# Designing a minibinder against a helix-hairpin-helix protein

The target is a helix-hairpin-helix DNA-binding motif class 1 domain-containing protein.

Target sequence: MDNLSIARLFANIGDLLELKGENTFKIRAYRAAADIIGHASEPFAELNTEELLAIPGIGKAIAEKIREIAETGRLTFHQKLLGEFPTTILDLLHLQGVGPKTVALLYQGLGLGSIDELEIAATEGRLSSLPGLGPKKEQLILTAVARHRQGEGRPLRRTAT

Starting binder sequence: SEEERLLREVDALEAEMRRRAREALREFARRRRERGDDEEEIEDDVRLAREQGESQFEILYEYLRRGERGRFRRRYDLVARNLEDGLRDLEESP

The predicted pose of the binder on its target:
Amino acid sequence: MDNLSIARLFANIGDLLELKGENTFKIRAYRAAADIIGHASEPFAELNTEELLAIPGIGKAIAEKIREIAETGRLTFHQKLLGEFPTTILDLLHLQGVGPKTVALLYQGLGLGSIDELEIAATEGRLSSLPGLGPKKEQLILTAVARHRQGEGRPLRRTAT
Amino acid sequence: SEEERLLREVDALEAEMRRRAREALREFARRRRERGDDEEEIEDDVRLAREQGESQFEILYEYLRRGERGRFRRRYDLVARNLEDGLRDLEESP
């Protein structure tokens, strides 16, 4: 697995931990690791534990996870964490202007696990029923969905209403 | 010298953050044990937090050793903010 793939995996962990409301130190540890790995020229999957620990910012906890990824092609911690969410939840995290705290509110408050569901709920004005989400934020979310669909080349969902 | 001043600044930050982190992590672990959380998971979380903080200071010391003052200043501000945010969240976490 190349450095970019490893970095994306750690960044995904950081985002999912934020969705759960985990402690900031955990979230930042994985995001910092993603940044270090993503900017490195050395193939991290080929480094042994001693070599990994010599890299500033890489501690034992992160190095052990890098070794598991290199040896097995996956990370048990990440797989368990993904299993707590629908696979489409990550599409919501990619919307500009919609952070993991907002995604957590949408998912746990209204059961919205996909962009399609989010668009329908926002068009129907259901998001503003959630604490901290007013009509202004609801409109910003609709704009973010529209921008995402245009950038992806996907047609916007056609509504019956 | 300016290097000596910056080293004292990093040493002071590290000492304060180590003290606060020890207190916060001890209380964090205590609360989790009282609610019956898995001891191995508690230990792993405490280890991750300690090593993350230590790694941040290792980076700062390395920039000072190399004389990379621009990188040091940018990293210092980031480290200070991240550690403060992490301590606050740790203290407020159930």

All structures and effects on binding are computed, so they are plausible estimates rather than measurements.

## G53I

The first mutant places isoleucine at G53 in the binder's second helix, where glycine makes no steady contact with the target. Predicted affinity improves over the starting design, and the mutant becomes the incumbent, the design on which further replacements are made. I53 rests against target F25, as binder L87 now does too. The added hydrocarbon probably helps bury this aromatic ring, and removing a glycine may also steady the helix.

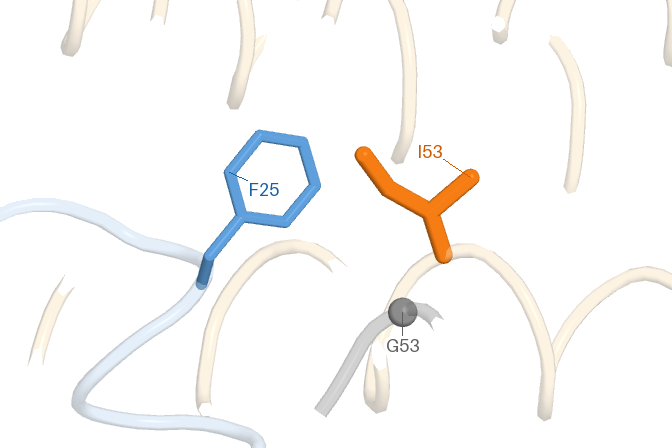
Close-up of G53I with target F25, showing the old side chain in gray, the new one in orange and the target in blue. In every panel, a dashed line is a polar contact in that particular model; the text counts only contacts that most of the models share.

## L48D

Aspartate replaces binder L48, a second-helix residue nestled among target A29, Y30, A61 and I62. Introduced into the incumbent, L48D produces a large loss in predicted binding and is discarded. The binder can no longer be placed reliably on the target. The likely cause is the cost of stripping water from a charged carboxylate to bury it in a mostly nonpolar site.

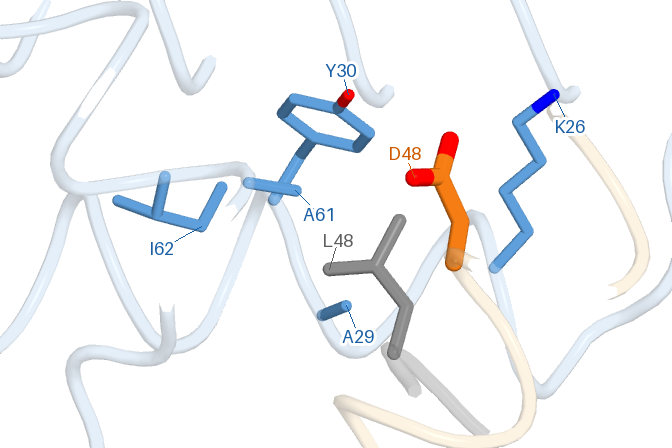
Close-up of L48D with target K26, A29, Y30, A61 and I62.

## I53F

Binder I53, which touches target F25, is exchanged for phenylalanine. I53F makes modelled binding weaker, so isoleucine stays. F53 finds no lasting partner on the target. Although aromatic rings often pair well, this space seems to suit a compact aliphatic side chain better than either a ring or glycine.

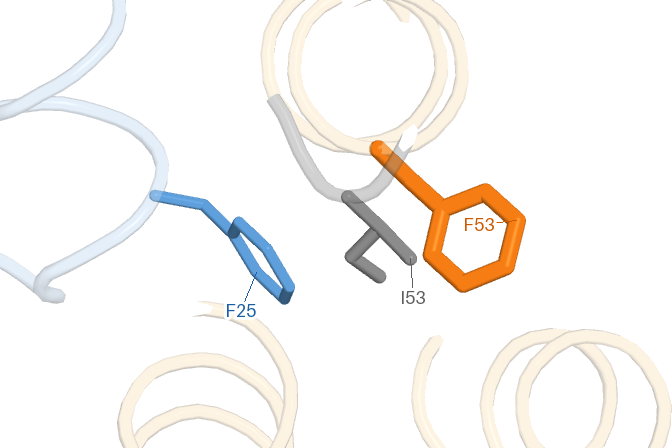
Close-up of I53F with target F25.

## D89Y

Tyrosine replaces D89 in the binder's third helix, where aspartate touches target N23 and hydrogen-bonds to the backbone and side chain of target T24. With D89Y, the complex is expected to form about as readily, and the incumbent is kept. Y89 lies against target E22 and N23 and hydrogen-bonds to the latter's backbone, while binder L90 loses its contact with N23. The gains may roughly offset the losses.

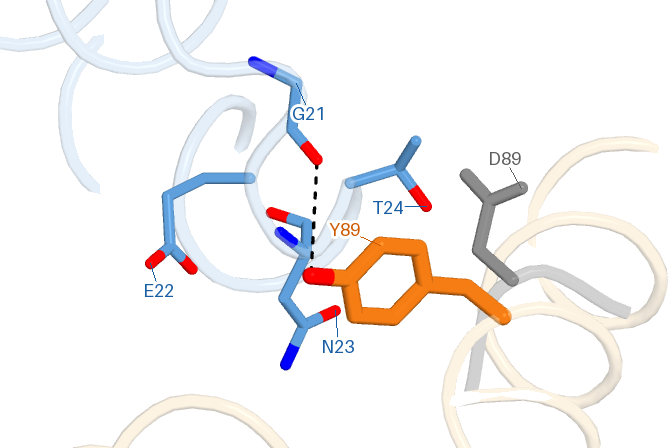
Close-up of D89Y with target G21, E22, N23 and T24.

## Q52M

Binder Q52, lying against target F25 and R28 from the second helix, becomes methionine. The Q52M mutant shows essentially unchanged predicted binding and is not adopted. M52 keeps both neighbors and adds target A29, while other contacts shift around it. Making a flexible side chain less polar apparently achieves little at this position.

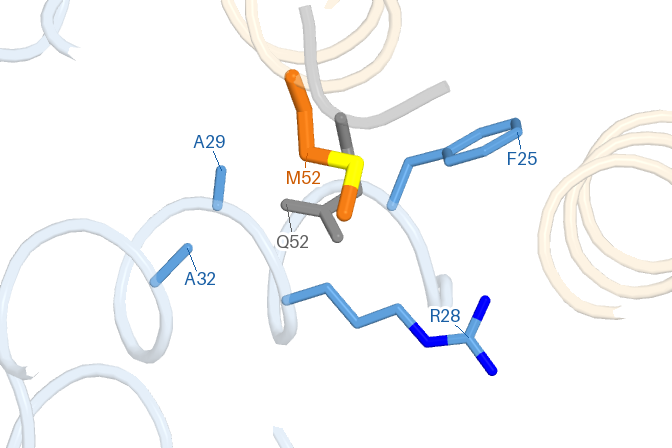
Close-up of Q52M with target F25, R28, A29 and A32.

## L48I

Binder L48, still seated among target A29, Y30, A61 and I62, is changed to its isomer isoleucine. Here L48I raises predicted binding and joins G53I in the incumbent. I48 trades target A29 for K26 and keeps the other neighbors. Nearby, binder R47 reaches target A61, and binder E51 gains a hydrogen bond to the backbone of target K60. Isoleucine preserves the nonpolar character that aspartate lacks, and its different branching may let the helix settle more favorably.

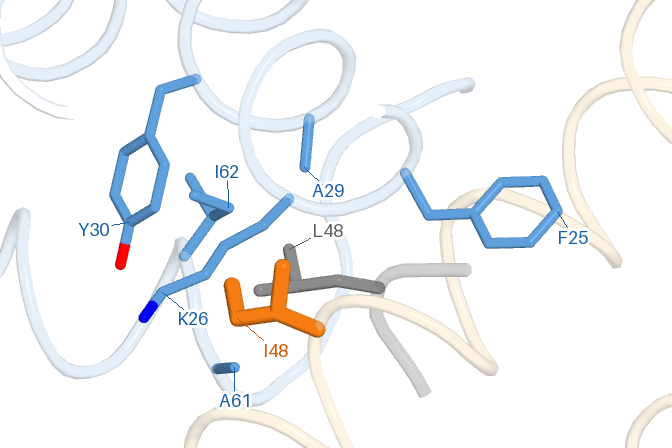
Close-up of L48I with target F25, K26, A29, Y30, A61 and I62.

## E51Q

Glutamine replaces binder E51, a second-helix residue that touches target G59 and K60 and hydrogen-bonds to the backbone of target K60 and A61. Computed affinity diminishes relative to the incumbent, which keeps E51. Q51 holds no steady contact, binder R47 loses target A61 and its salt bridge to target E64, and binder I48 parts from target I62. Target K60 and A61 begin a helix, where exposed backbone NH groups typically welcome a negative charge. A neutral amide is probably a poorer anchor there.

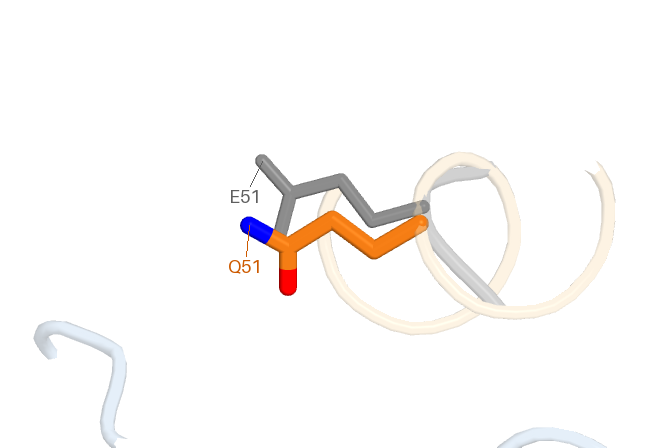
Close-up of E51Q, with the previous binder superimposed on the new pose.

## L83W and L90F

This mutant enlarges two leucines in the binder's third helix: L83, beside target F25, becomes tryptophan, and L90, beside target N23, becomes phenylalanine. Introduced together, they produce a large loss in modelled binding, and neither is kept. No trustworthy arrangement of the complex emerges. The bulky rings may crowd this part of the interface, but their separate effects cannot be read from this mutant.

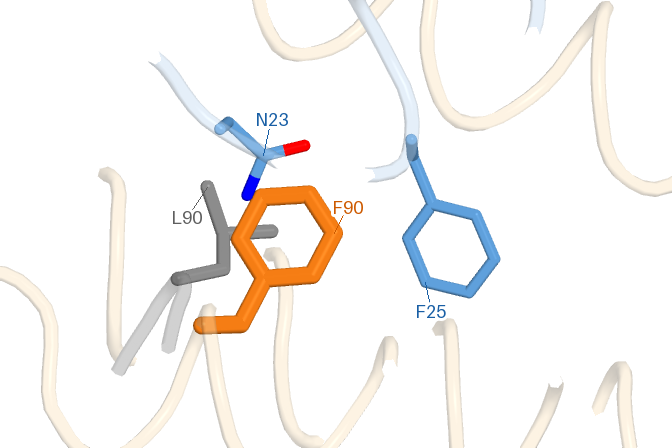
Close-up of L90F with target N23 and F25.

## Q52H

Histidine replaces binder Q52, which in the present incumbent touches target F25, R28 and A29. Q52H makes predicted binding stronger and is carried forward. H52 has the same neighbors, so the contacts do not explain the gain. A flat, rigid ring might fit this surface better than the flexible chains of glutamine and methionine.

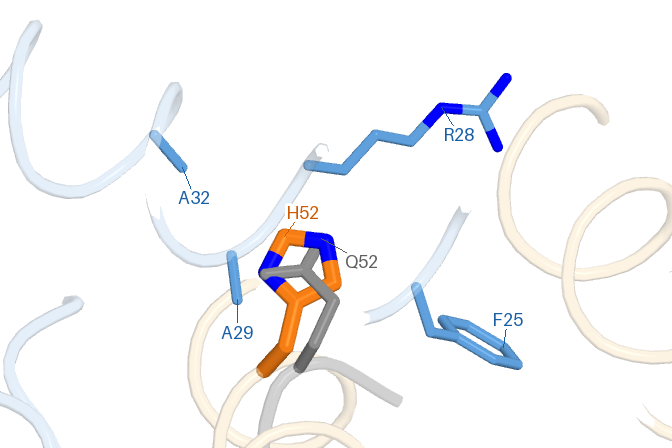
Close-up of Q52H with target F25, R28, A29 and A32.

## N82E

Binder N82, in the third helix, becomes glutamate. The asparagine lies against target R28 and hydrogen-bonds to it through both backbone and side chain. With N82E, the complex is predicted to form about as readily, and N82 stays. E82 keeps the backbone bond and the close contact but lacks the side-chain bond, while binder E62 gains contact with target P56. No salt bridge to the arginine appears, which may be why the added charge brings no benefit.

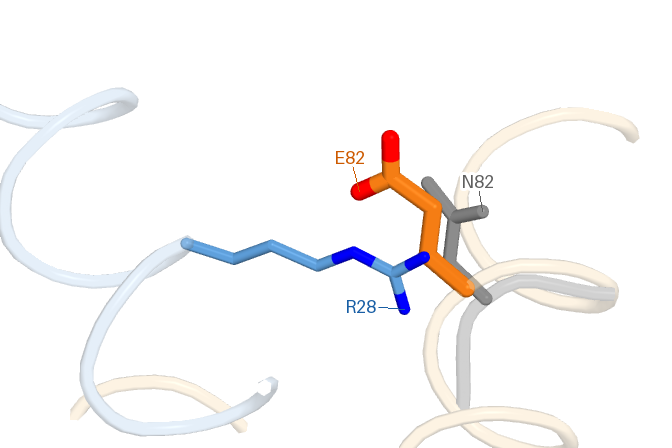
Close-up of N82E with target R28.

## D89Y alongside I48 and H52

Tyrosine again replaces binder D89, which now touches target N23 and hydrogen-bonds to the backbone of target T24. This D89Y mutant shows reduced predicted binding and is set aside. Y89 meets target E22 and N23 as before, but without the hydrogen bond to the N23 backbone. The loss of the aspartate's bond presumably goes uncompensated, illustrating how one replacement can fare differently in different backgrounds.

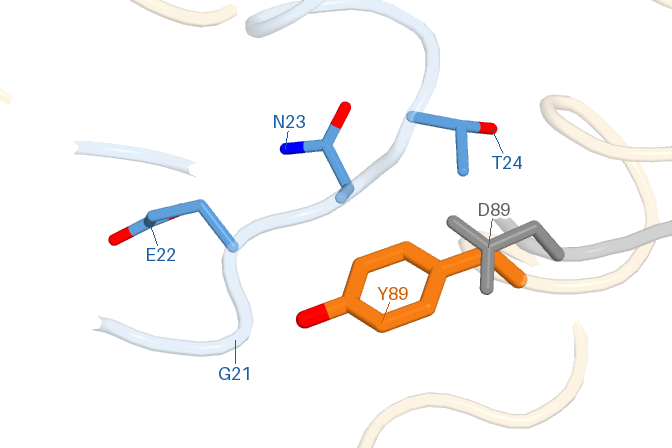
Close-up of D89Y with target G21, E22, N23 and T24.

## A49V and L83N

Binder A49 and L83 both touch target F25, from the second and third helices, and become valine and asparagine respectively. Here the pair raises computed binding, and both enter the incumbent. V49 keeps target F25 and adds target K26, while N83 remains against F25. The larger valine may fill space that alanine leaves open, but neither replacement is tested alone, so the credit belongs to the pair.

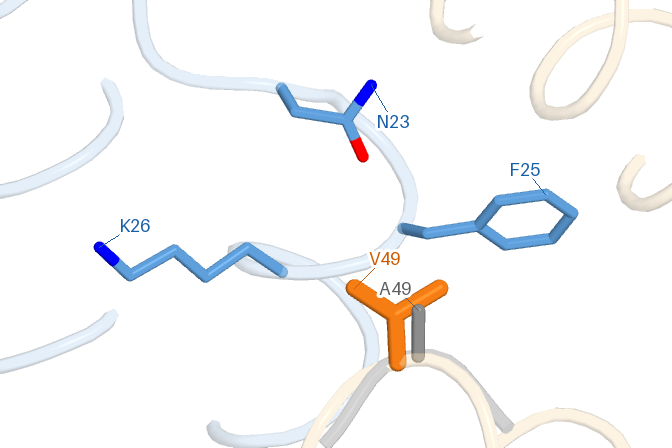
Close-up of A49V with target N23, F25 and K26.

## D44E

Binder D44, which forms a salt bridge from the second helix to target K65, is lengthened to glutamate. Predicted affinity stays about level with the incumbent, and D44 remains. E44 makes the same bridge, while binder D45 comes near the similarly charged target E22. A flexible lysine can probably reach an acid of either length.

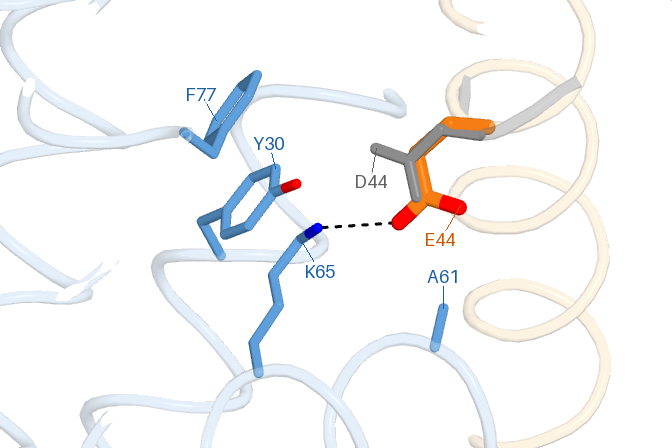
Close-up of D44E with target Y30, A61, K65 and F77.

## D45Q and N82F

Glutamine replaces binder D45, a second-helix residue that lies against target K26 and forms a salt bridge with it. Phenylalanine also replaces binder N82, the hydrogen-bonding partner of target R28. Introduced into the incumbent, the pair produces a large loss in predicted binding and is rejected.

Both new residues still touch their partners, and the backbone bond to target R28 survives. However, the salt bridge and the side-chain hydrogen bond disappear, and binder I59 leaves target P56. Since N82E gives up the same hydrogen bond at little cost, the missing salt bridge or the bulk of F82 is the likelier cause, though the two cannot be separated.

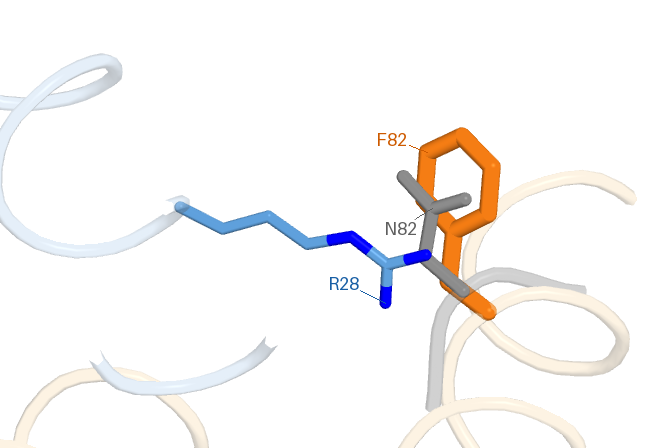
Close-up of N82F with target R28.

## N83W

Binder N83, in contact with target F25, becomes tryptophan. N83W makes modelled binding little different, and asparagine is retained. W83 also touches F25, but binder L87 no longer does, so one contact may simply substitute for another. This tolerance casts suspicion on L90F in the earlier L83W and L90F mutant, although the background has since changed.

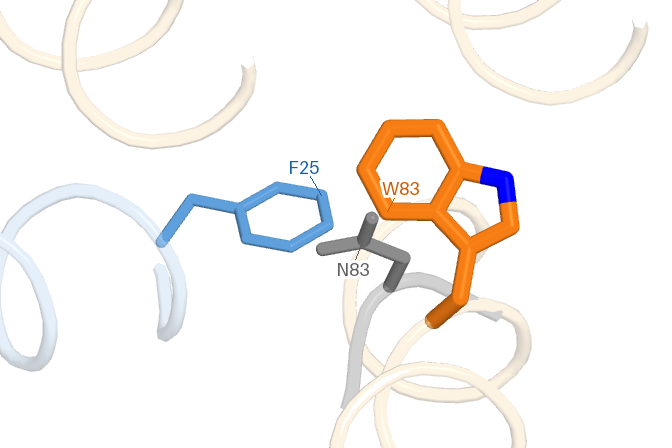
Close-up of N83W with target F25.

## I59L

Leucine replaces binder I59, a second-helix residue resting on the target loop at P56 and G57. With I59L, the complex is expected to form about as readily, and the incumbent stands. L59 only grazes target P56, which suggests that a close fit at this position contributes little.

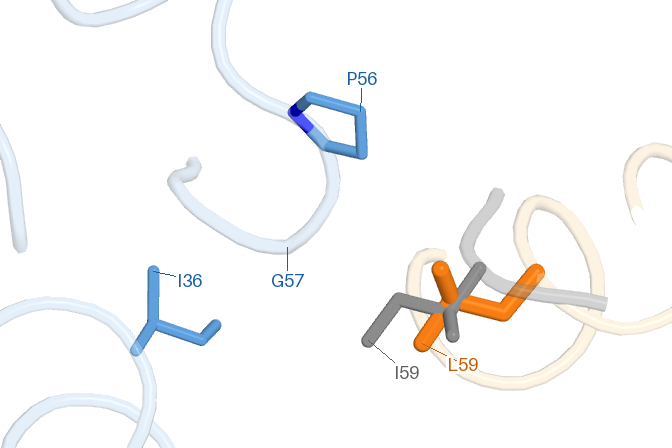
Close-up of I59L with target I36, P56 and G57.

## H52E and I59Y

Binder H52, now against target R28 and A29, becomes glutamate, while binder I59, against target P56 and G57, becomes tyrosine. The double mutant shows reduced predicted binding and is not kept. E52 retains its neighbors without forming a salt bridge to R28, Y59 has no stable contact, and binder N82 loses its backbone hydrogen bond to R28. Losing the histidine ring, fitting the tyrosine poorly, or both could be responsible.

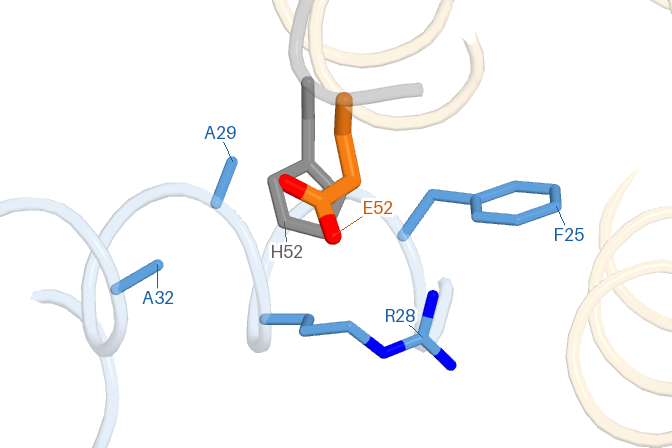
Close-up of H52E with target F25, R28, A29 and A32.

## L48I, A49V, Q52H, G53I and L83N together

The best design is the incumbent established by A49V and L83N, which also carries G53I, L48I and Q52H. Its predicted binding is far better than that of the starting design, and its interface is modelled with confidence.

Final binder sequence: SEEERLLREVDALEAEMRRRAREALREFARRRRERGDDEEEIEDDVRIVREHIESQFEILYEYLRRGERGRFRRRYDLVARNNEDGLRDLEESP

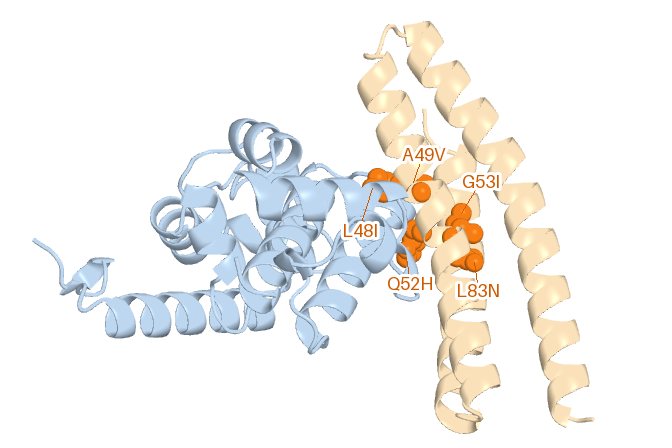
The whole final complex, with the target in pale blue, the binder in pale orange and side chains that differ from the start as orange spheres.

The predictions favor a nonpolar center built from compact, branched side chains on the binder's second helix. Isoleucine at position 48 suits the site formed by target Y30, A61 and I62, and isoleucine at 53 suits target F25. Binder V49, N83 and L87 also surround that ring, with V49 and N83 supported only as a pair. Histidine is the preferred residue among those tried at 52, beside target R28 and A29.

Around this center, the predictions favor well-placed polar groups. The clearest is binder E51, whose carboxylate meets the backbone of target K60 and A61, followed by binder D89 at target T24. Binder D44, D45 and R47 form salt bridges with target K65, K26 and E64 respectively, and binder N82 hydrogen-bonds to target R28, although the individual worth of these contacts is less certain. Glutamate at 44 or 82, leucine at 59 and tryptophan at 83 each leave predicted binding about the same.

The predictions argue against burying a charge at binder position 48, neutralizing E51, or placing phenylalanine at 53 or tyrosine at 89. They also disfavor the pairs L83W with L90F, D45Q with N82F, and H52E with I59Y. No mutant that adds phenylalanine, tyrosine or tryptophan improves predicted binding, so this target appears to prefer modest refinements of shape that leave the binder's charged anchors in place.